Designing a nanobody against ribosomal protein bL21

How does a binder grip a surface where greasy side chains, backbone hydrogen-bonding groups and charges of both signs lie close together? Covering a hydrophobic patch releases water, but any polar group buried along with it needs a new partner. That is the problem posed by the strands and loops of our target, large ribosomal subunit protein bL21 from the Terrabacteria group.

The target sequence: MYAVVRSGTRSYRVEEGATITVDRRAGDAGETVILDQVLLFADGVRVRAGTPFVTDAIVTAQIVGHGRGPKIRVFKYKNKTRSRKTRGHRQDETTLRITKIEA

The starting nanobody: EVQVVESGGGLVQPGGSLRLSCAASGFTFSGGDTFVGWYRQAPGNQHERVAIIKGDGTTYYPDSVKGRFTISRDNAKNTGYLQMNSLKSEDTAVYYCATGYKYDTDWYINYWGQGTQVTVSS

The predicted pose of the binder on its target:
Amino acid sequence: MYAVVRSGTRSYRVEEGATITVDRRAGDAGETVILDQVLLFADGVRVRAGTPFVTDAIVTAQIVGHGRGPKIRVFKYKNKTRSRKTRGHRQDETTLRITKIEA
Amino acid sequence: EVQVVESGGGLVQPGGSLRLSCAASGFTFSGGDTFVGWYRQAPGNQHERVAIIKGDGTTYYPDSVKGRFTISRDNAKNTGYLQMNSLKSEDTAVYYCATGYKYDTDWYINYWGQGTQVTVSS
């Protein structure tokens, strides 16, 4: 059983008990978040696609915590000098644990 | 300060009815960006979703209560309701009102009440 849910600007394939990493969300660790923009639900027998959302489908998650992702390196090359520029960049992110998928 | 207070619980016979109320203060139920939810917990169990109503009137129910329970809200009174009909012994639990708001695409439970006991006993 899995669902595809839209949260923010992205979609995520989720299963009960799994965790996903998303761009930073509001709320504190332990709080409950409800994702009701379910695009697709598959129960192992049928696949139900939404128009745009699957009727009566809901995904419940709990905020595990917030943090920063891995450092991201950005390289630039210049033709005449062959110099490289390296910089660290981290993005704020939230870890969600999927506690229930209901359709 | 935000407060959420449940009322209307009690002892009822199987097949009976109860109406729970959820009064909010310090937090205004407004149009599309707020929701009301009811959750229940029996001893030794995790919280179970019983009903959700969004600002646009959309409702969600698990199969265990669908057709027997009805959630509603009165924004002018800042109050949510759960009408429980055809009650069964397995409906015995502490019932909690949950409320909060939408941020971006997702709904956040920000406030919980203290709970009201519902006991269904023959």

All structures and binding effects here are inferred by computation, and none has been measured. Numbering is sequential along each chain, without an antibody scheme. Mutations are always in the binder, and each design is built from and compared with the running best, initially the starting nanobody.

1. Ile109, in the binder's CDR3 loop, makes a backbone-to-backbone hydrogen bond with target Thr32 and rests against Thr32 and Ile34. Is Ile109→Leu expected to enhance affinity or reduce it? It is expected to reduce it sharply, and no reliable bound arrangement emerges. The two residues are the same size, so isoleucine's branching near the backbone, which suits an extended strand, may be what matters.

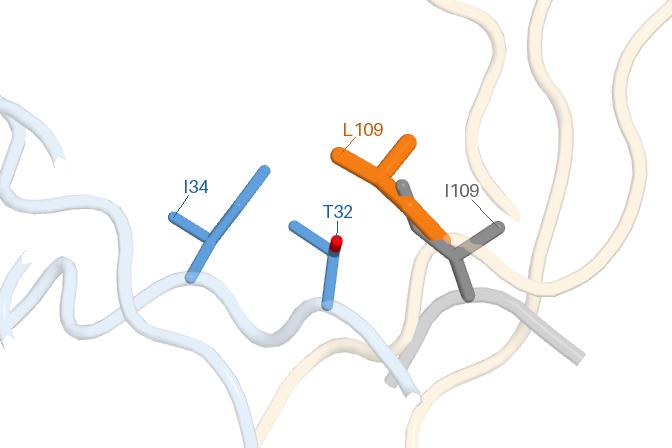
Ile109→Leu, with the old side chain in gray, the new one in orange, and target Thr32 and Ile34 in blue. The close-ups each come from a single predicted structure, whose polar contacts are dashed; the text counts only contacts that most of the models share.

2. Tyr103, also in CDR3, lies against target Ala26. What happens to binding in the Tyr103→Gly design? It likely falls a long way, and the binder can no longer be placed with confidence. Glycine removes the ring and loosens the backbone, and either change could unsettle the loop.

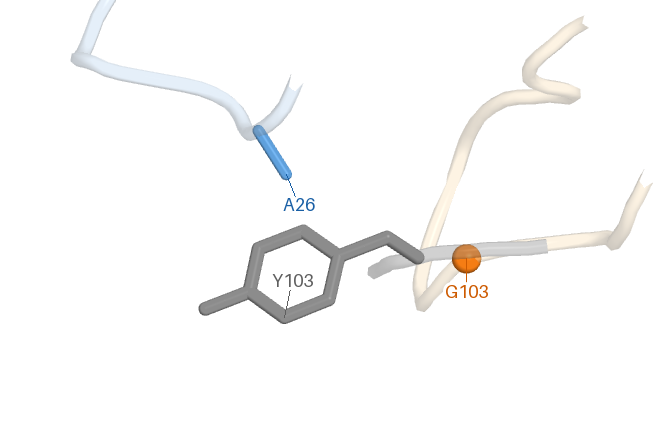
Tyr103→Gly beside target Ala26.

3. Tyr60 in CDR2 hydrogen-bonds to target Asp36 and touches Asp56 and Ile58. Could you tell me whether Tyr60→Asn is likely to hurt the interaction? No, it is actually predicted to help, and this becomes the running best. Asn60 keeps only the Asp56 contact, but two hydrogen bonds appear: binder Arg49 reaches the backbone of target Asp56, and the backbone of binder Tyr61 bonds to that same aspartate. Perhaps the smaller side chain lets its neighbors settle closer.

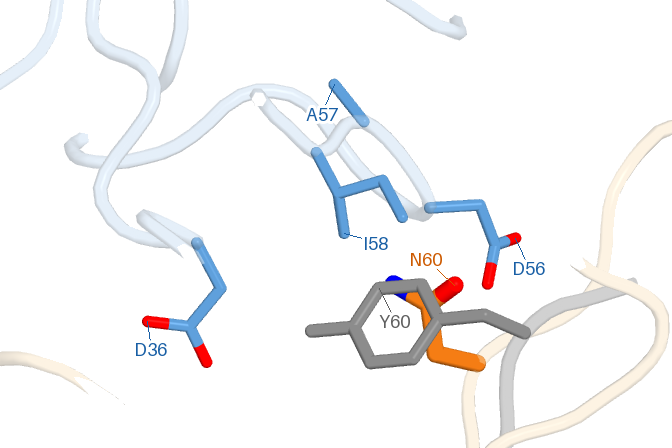
Tyr60→Asn with target Asp36, Asp56, Ala57 and Ile58.

4. Asp106 in CDR3 forms a salt bridge with target Arg25, hydrogen-bonds to Ser7, and touches Val33 and Leu35. Should we expect Asp106→Asn to raise affinity or lower it? The prediction is a large drop. Asn106 retains everything except the salt bridge. Elsewhere, binder Asn60 shifts from target Asp56 to Ile58, binder Tyr103 meets target Arg25, and binder Arg49 loses its hydrogen bond to target Asp56 and its packing against Glu102. The likely cost is giving up a charge pair with little in return.

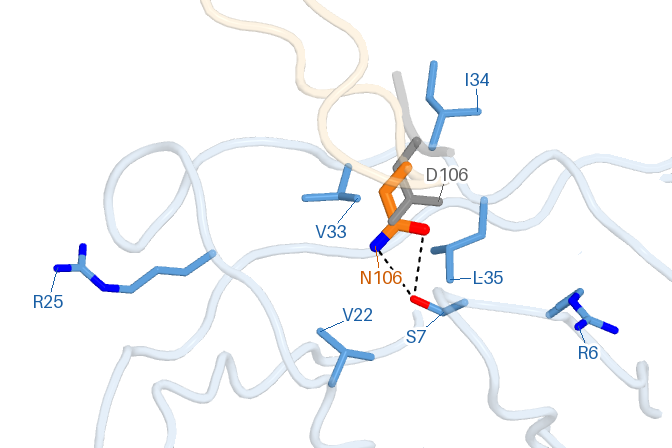
Asp106→Asn amid target Ser7, Arg25, Val33 and Leu35.

5. With Asn60 in place, Ile109 still pairs with the backbone of target Thr32 and contacts Thr32 and Ile34. What happens to binding if Ile109→Leu is made now? It likely drops steeply again, with no trustworthy model of the complex. The change in CDR2 does not appear to relax the demand for shape here.

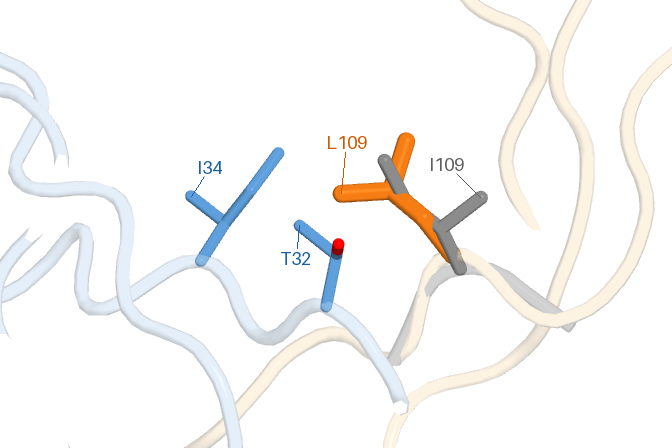
Ile109→Leu next to target Thr32 and Ile34.

6. In CDR2, Lys54 forms a salt bridge with target Asp36, while Thr59 only grazes target Asp56. Would you say Lys54→Asn + Thr59→Lys is likely to hurt the interaction? Yes, it likely hurts badly, and the binder's position becomes uncertain. A lysine at 59 may be no substitute for the one facing Asp36, though we cannot divide the blame between the two mutations.

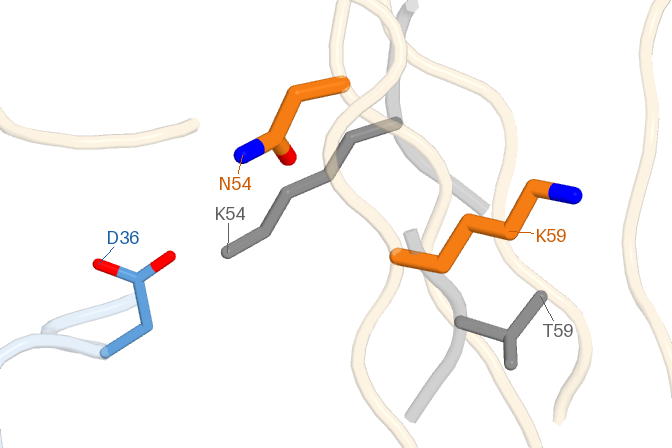
Lys54→Asn + Thr59→Lys, shown with target Asp36.

7. Asn110 in CDR3 hardly reaches target Glu31. Is Asn110→Lys expected to strengthen binding or weaken it? It is expected to strengthen it, and Lys110 joins Asn60 in the running best. The lysine forms a salt bridge with Glu31, so its length and positive charge plausibly turn a marginal contact into a useful one.

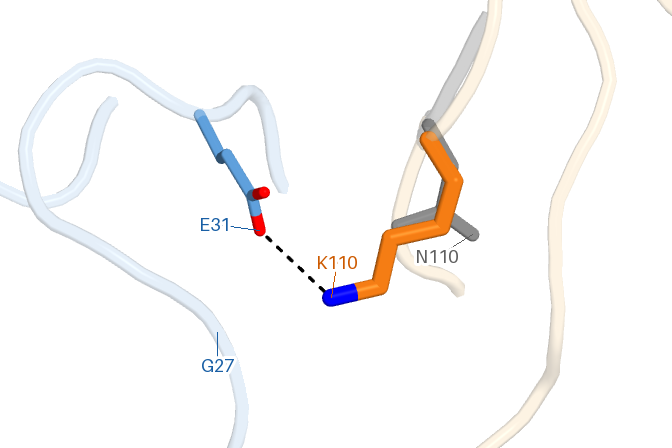
Asn110→Lys near target Gly27 and Glu31.

8. Asp104 in CDR3 just brushes target Gly8. What does Asp104→Ser do to binding? Binding likely stays put, and the running best keeps its aspartate. Serine brushes Gly8 just as lightly, while binder Tyr108 loses a contact with target Ile63. In this setting, neither that contact nor the charge at 104 seems to contribute much.

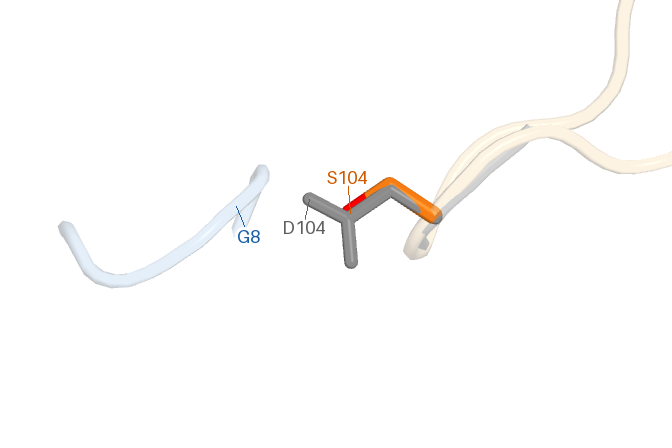
Asp104→Ser beside target Gly8.

9. Binder Thr34, in CDR1, has no lasting contact with the target, whereas Ile109 lies along target Thr32 and Ile34. Is Thr34→Ser + Ile109→Leu likely to harm the interaction? Yes, it likely does, and the pair is dropped. Ser34 remains out of contact, and Leu109 keeps the backbone bond and both packing partners. However, binder Phe35 parts from target Ile34, and binder Arg49 and Asn60 lose their contacts with target Asp56. Leucine may shift how the binder sits, but this design alone cannot separate the mutations.

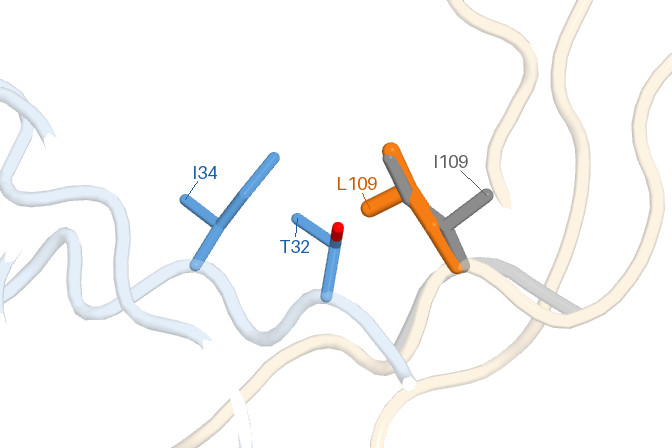
The Ile109→Leu mutation with target Thr32 and Ile34.

10. Return to Asp106, paired with target Arg25 and in contact with Ser7, Val33 and Leu35. Do we expect Asp106→Ser to enhance affinity or reduce it? We expect a large reduction. Ser106 holds only a hydrogen bond to Arg25. Binder Thr105 lets go of target Gly8, and binder Arg49 trades its salt bridge with target Glu102 for a backbone hydrogen bond. Binder Tyr108 gains a bond to the backbone of target Ala26, apparently too little to repay the loss of both charge and packing.

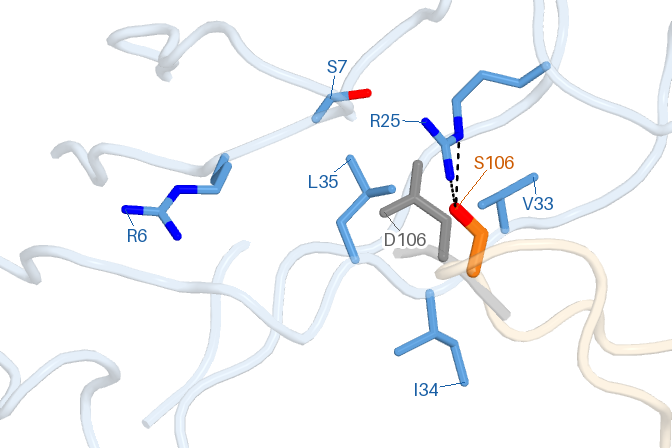
Asp106→Ser among target Ser7, Arg25, Val33 and Leu35.

11. Binder Thr34 still has no steady partner on the target. What happens to binding with Thr34→Ser alone? It likely stays about the same, so threonine is retained. Serine finds no partner either. This points to Leu109 as the probable source of the loss in design 9.

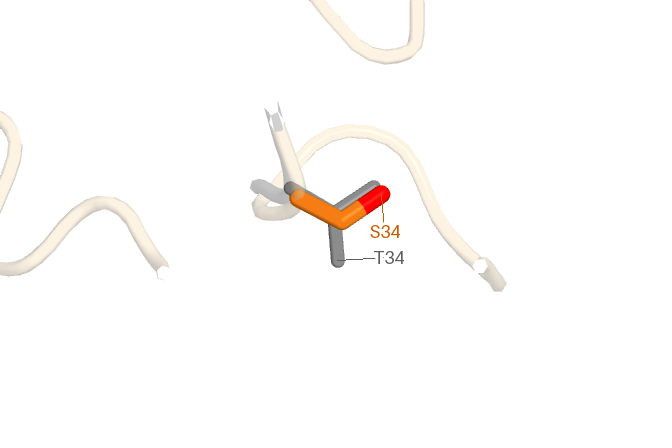
Thr34→Ser, with no target residue near enough to draw.

12. Lys110 holds its salt bridge with target Glu31. Can you tell me whether Lys110→Val is likely to hurt? Yes, it likely weakens binding, and lysine stays. Valine makes no persistent target contact, and binder Tyr108 loses touch with target Ile63. Since that contact also vanishes in design 8 without evident cost, the missing salt bridge is the better explanation.

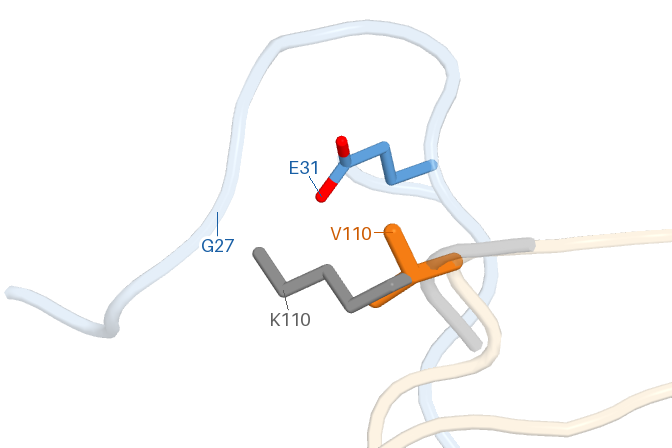
Lys110→Val near target Gly27 and Glu31.

13. Asp106 pairs with target Arg25 beside Ser7, Val33 and Leu35, and Lys110 pairs with target Glu31. Is Asp106→Tyr + Lys110→His expected to raise affinity or lower it? It is expected to raise it, and both mutations enter the running best. Tyr106 keeps the Ser7 hydrogen bond and nestles against target Ser7, Arg25, Val33, Leu35 and Leu96, while His110 scarcely meets Glu31. Binder Asp104 takes over the salt bridge to Arg25, and binder Tyr108 bonds to the backbone of target Ala26. Binder Arg49 swaps its salt bridge to target Glu102 for a backbone bond, binder Phe35 leaves target Ile34, and binder Thr105 loses its bond to target Gly8. The ring plausibly covers more hydrophobic surface while a neighbor supplies the charge, although neither mutation is tested alone.

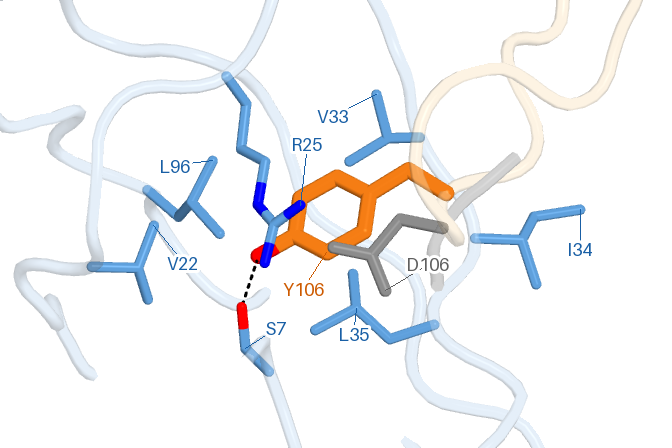
Asp106→Tyr with target Ser7, Arg25, Val33, Leu35 and Leu96.

14. Asp104 now holds target Arg25 by a salt bridge and a backbone hydrogen bond, and Ile109 still lies along target Thr32 and Ile34. What happens to binding in the Asp104→Asn + Ile109→Asn design? It likely plunges, and no dependable complex is modelled. One mutation removes a charge and the other makes a hydrophobic contact polar, so either or both could be responsible.

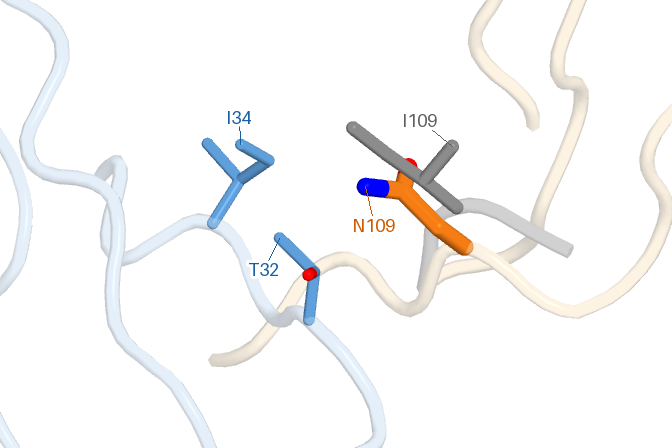
Ile109→Asn beside target Thr32 and Ile34.

15. In CDR3, Trp107 pairs backbone to backbone with target Ile34 and hydrogen-bonds to Asp36. Its neighbor Tyr108 bonds to the backbone of target Ala26 and leans on Ala26 and Val33. Would you expect Trp107→Glu + Tyr108→Ser to hurt the interaction? Yes, it likely does severe harm, leaving no convincing placement for the binder. Losing two rings probably strips away packing, and glutamate may repel Asp36, but their separate effects are unknown.

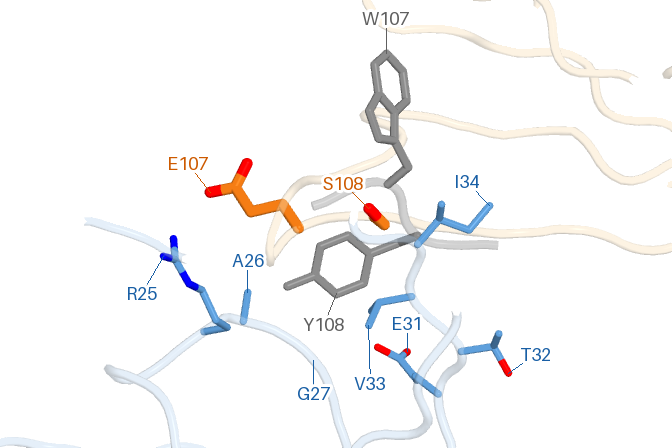
Trp107→Glu + Tyr108→Ser laid onto the earlier design's pose, with target residues including Ala26, Val33 and Ile34.

16. Neither Gly32 in CDR1 nor Tyr101 in CDR3 touches the target consistently. Is Gly32→Ile + Tyr101→Arg expected to enhance affinity or reduce it? It is expected to do neither, and the running best stands. The new side chains also stay clear of steady contact, which probably explains why such large chemical changes are tolerated.

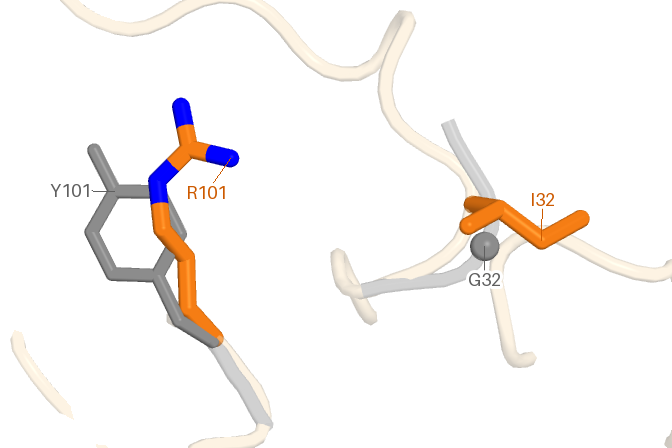
Gly32→Ile + Tyr101→Arg, with no target residue close enough to show.

The best design overall is design 13, which carries Tyr60→Asn + Asp106→Tyr + Asn110→His relative to the start. It is predicted to bind far better than the starting nanobody, and its interface is modelled with confidence.

Its sequence: EVQVVESGGGLVQPGGSLRLSCAASGFTFSGGDTFVGWYRQAPGNQHERVAIIKGDGTTNYPDSVKGRFTISRDNAKNTGYLQMNSLKSEDTAVYYCATGYKYDTYWYIHYWGQGTQVTVSS

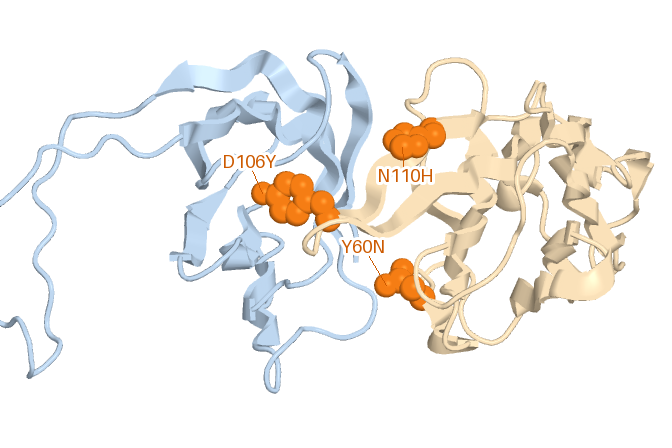
The whole final complex, with the target in pale blue, the binder in pale orange, and side chains that differ from the start as orange spheres.

So what does this target want from a binder? The predictions favor a CDR3 that runs along the target's strand from Thr32 to Ile34, held by backbone hydrogen bonds from binder Trp107 and Ile109. They favor isoleucine at 109, keeping Tyr103 against target Ala26, and keeping the aromatic pair at 107 and 108. At 106, the favored side chains hydrogen-bond to target Ser7 and cover Val33 and Leu35 while target Arg25 has an acidic partner. That partner can be binder Asp106 itself or, in the best design, Asp104 beside the larger Tyr106.

Outside CDR3, the predictions prefer asparagine to tyrosine at 60, and the best design retains binder Lys54 and Lys66 opposite target Asp36 and Asp56, with binder Arg49 reaching target Asp56, Ile58 and Glu102. Back at 110, lysine facing target Glu31 is favored over asparagine or valine, though the best design manages with histidine. The mutations tried at binder positions 32, 34 and 101 seem to offer little. The predictions argue against leucine at 109, glycine at 103, stripping the rings from 107 and 108 together, moving the lysine from 54 to 59, and leaving target Arg25 without a negative charge nearby.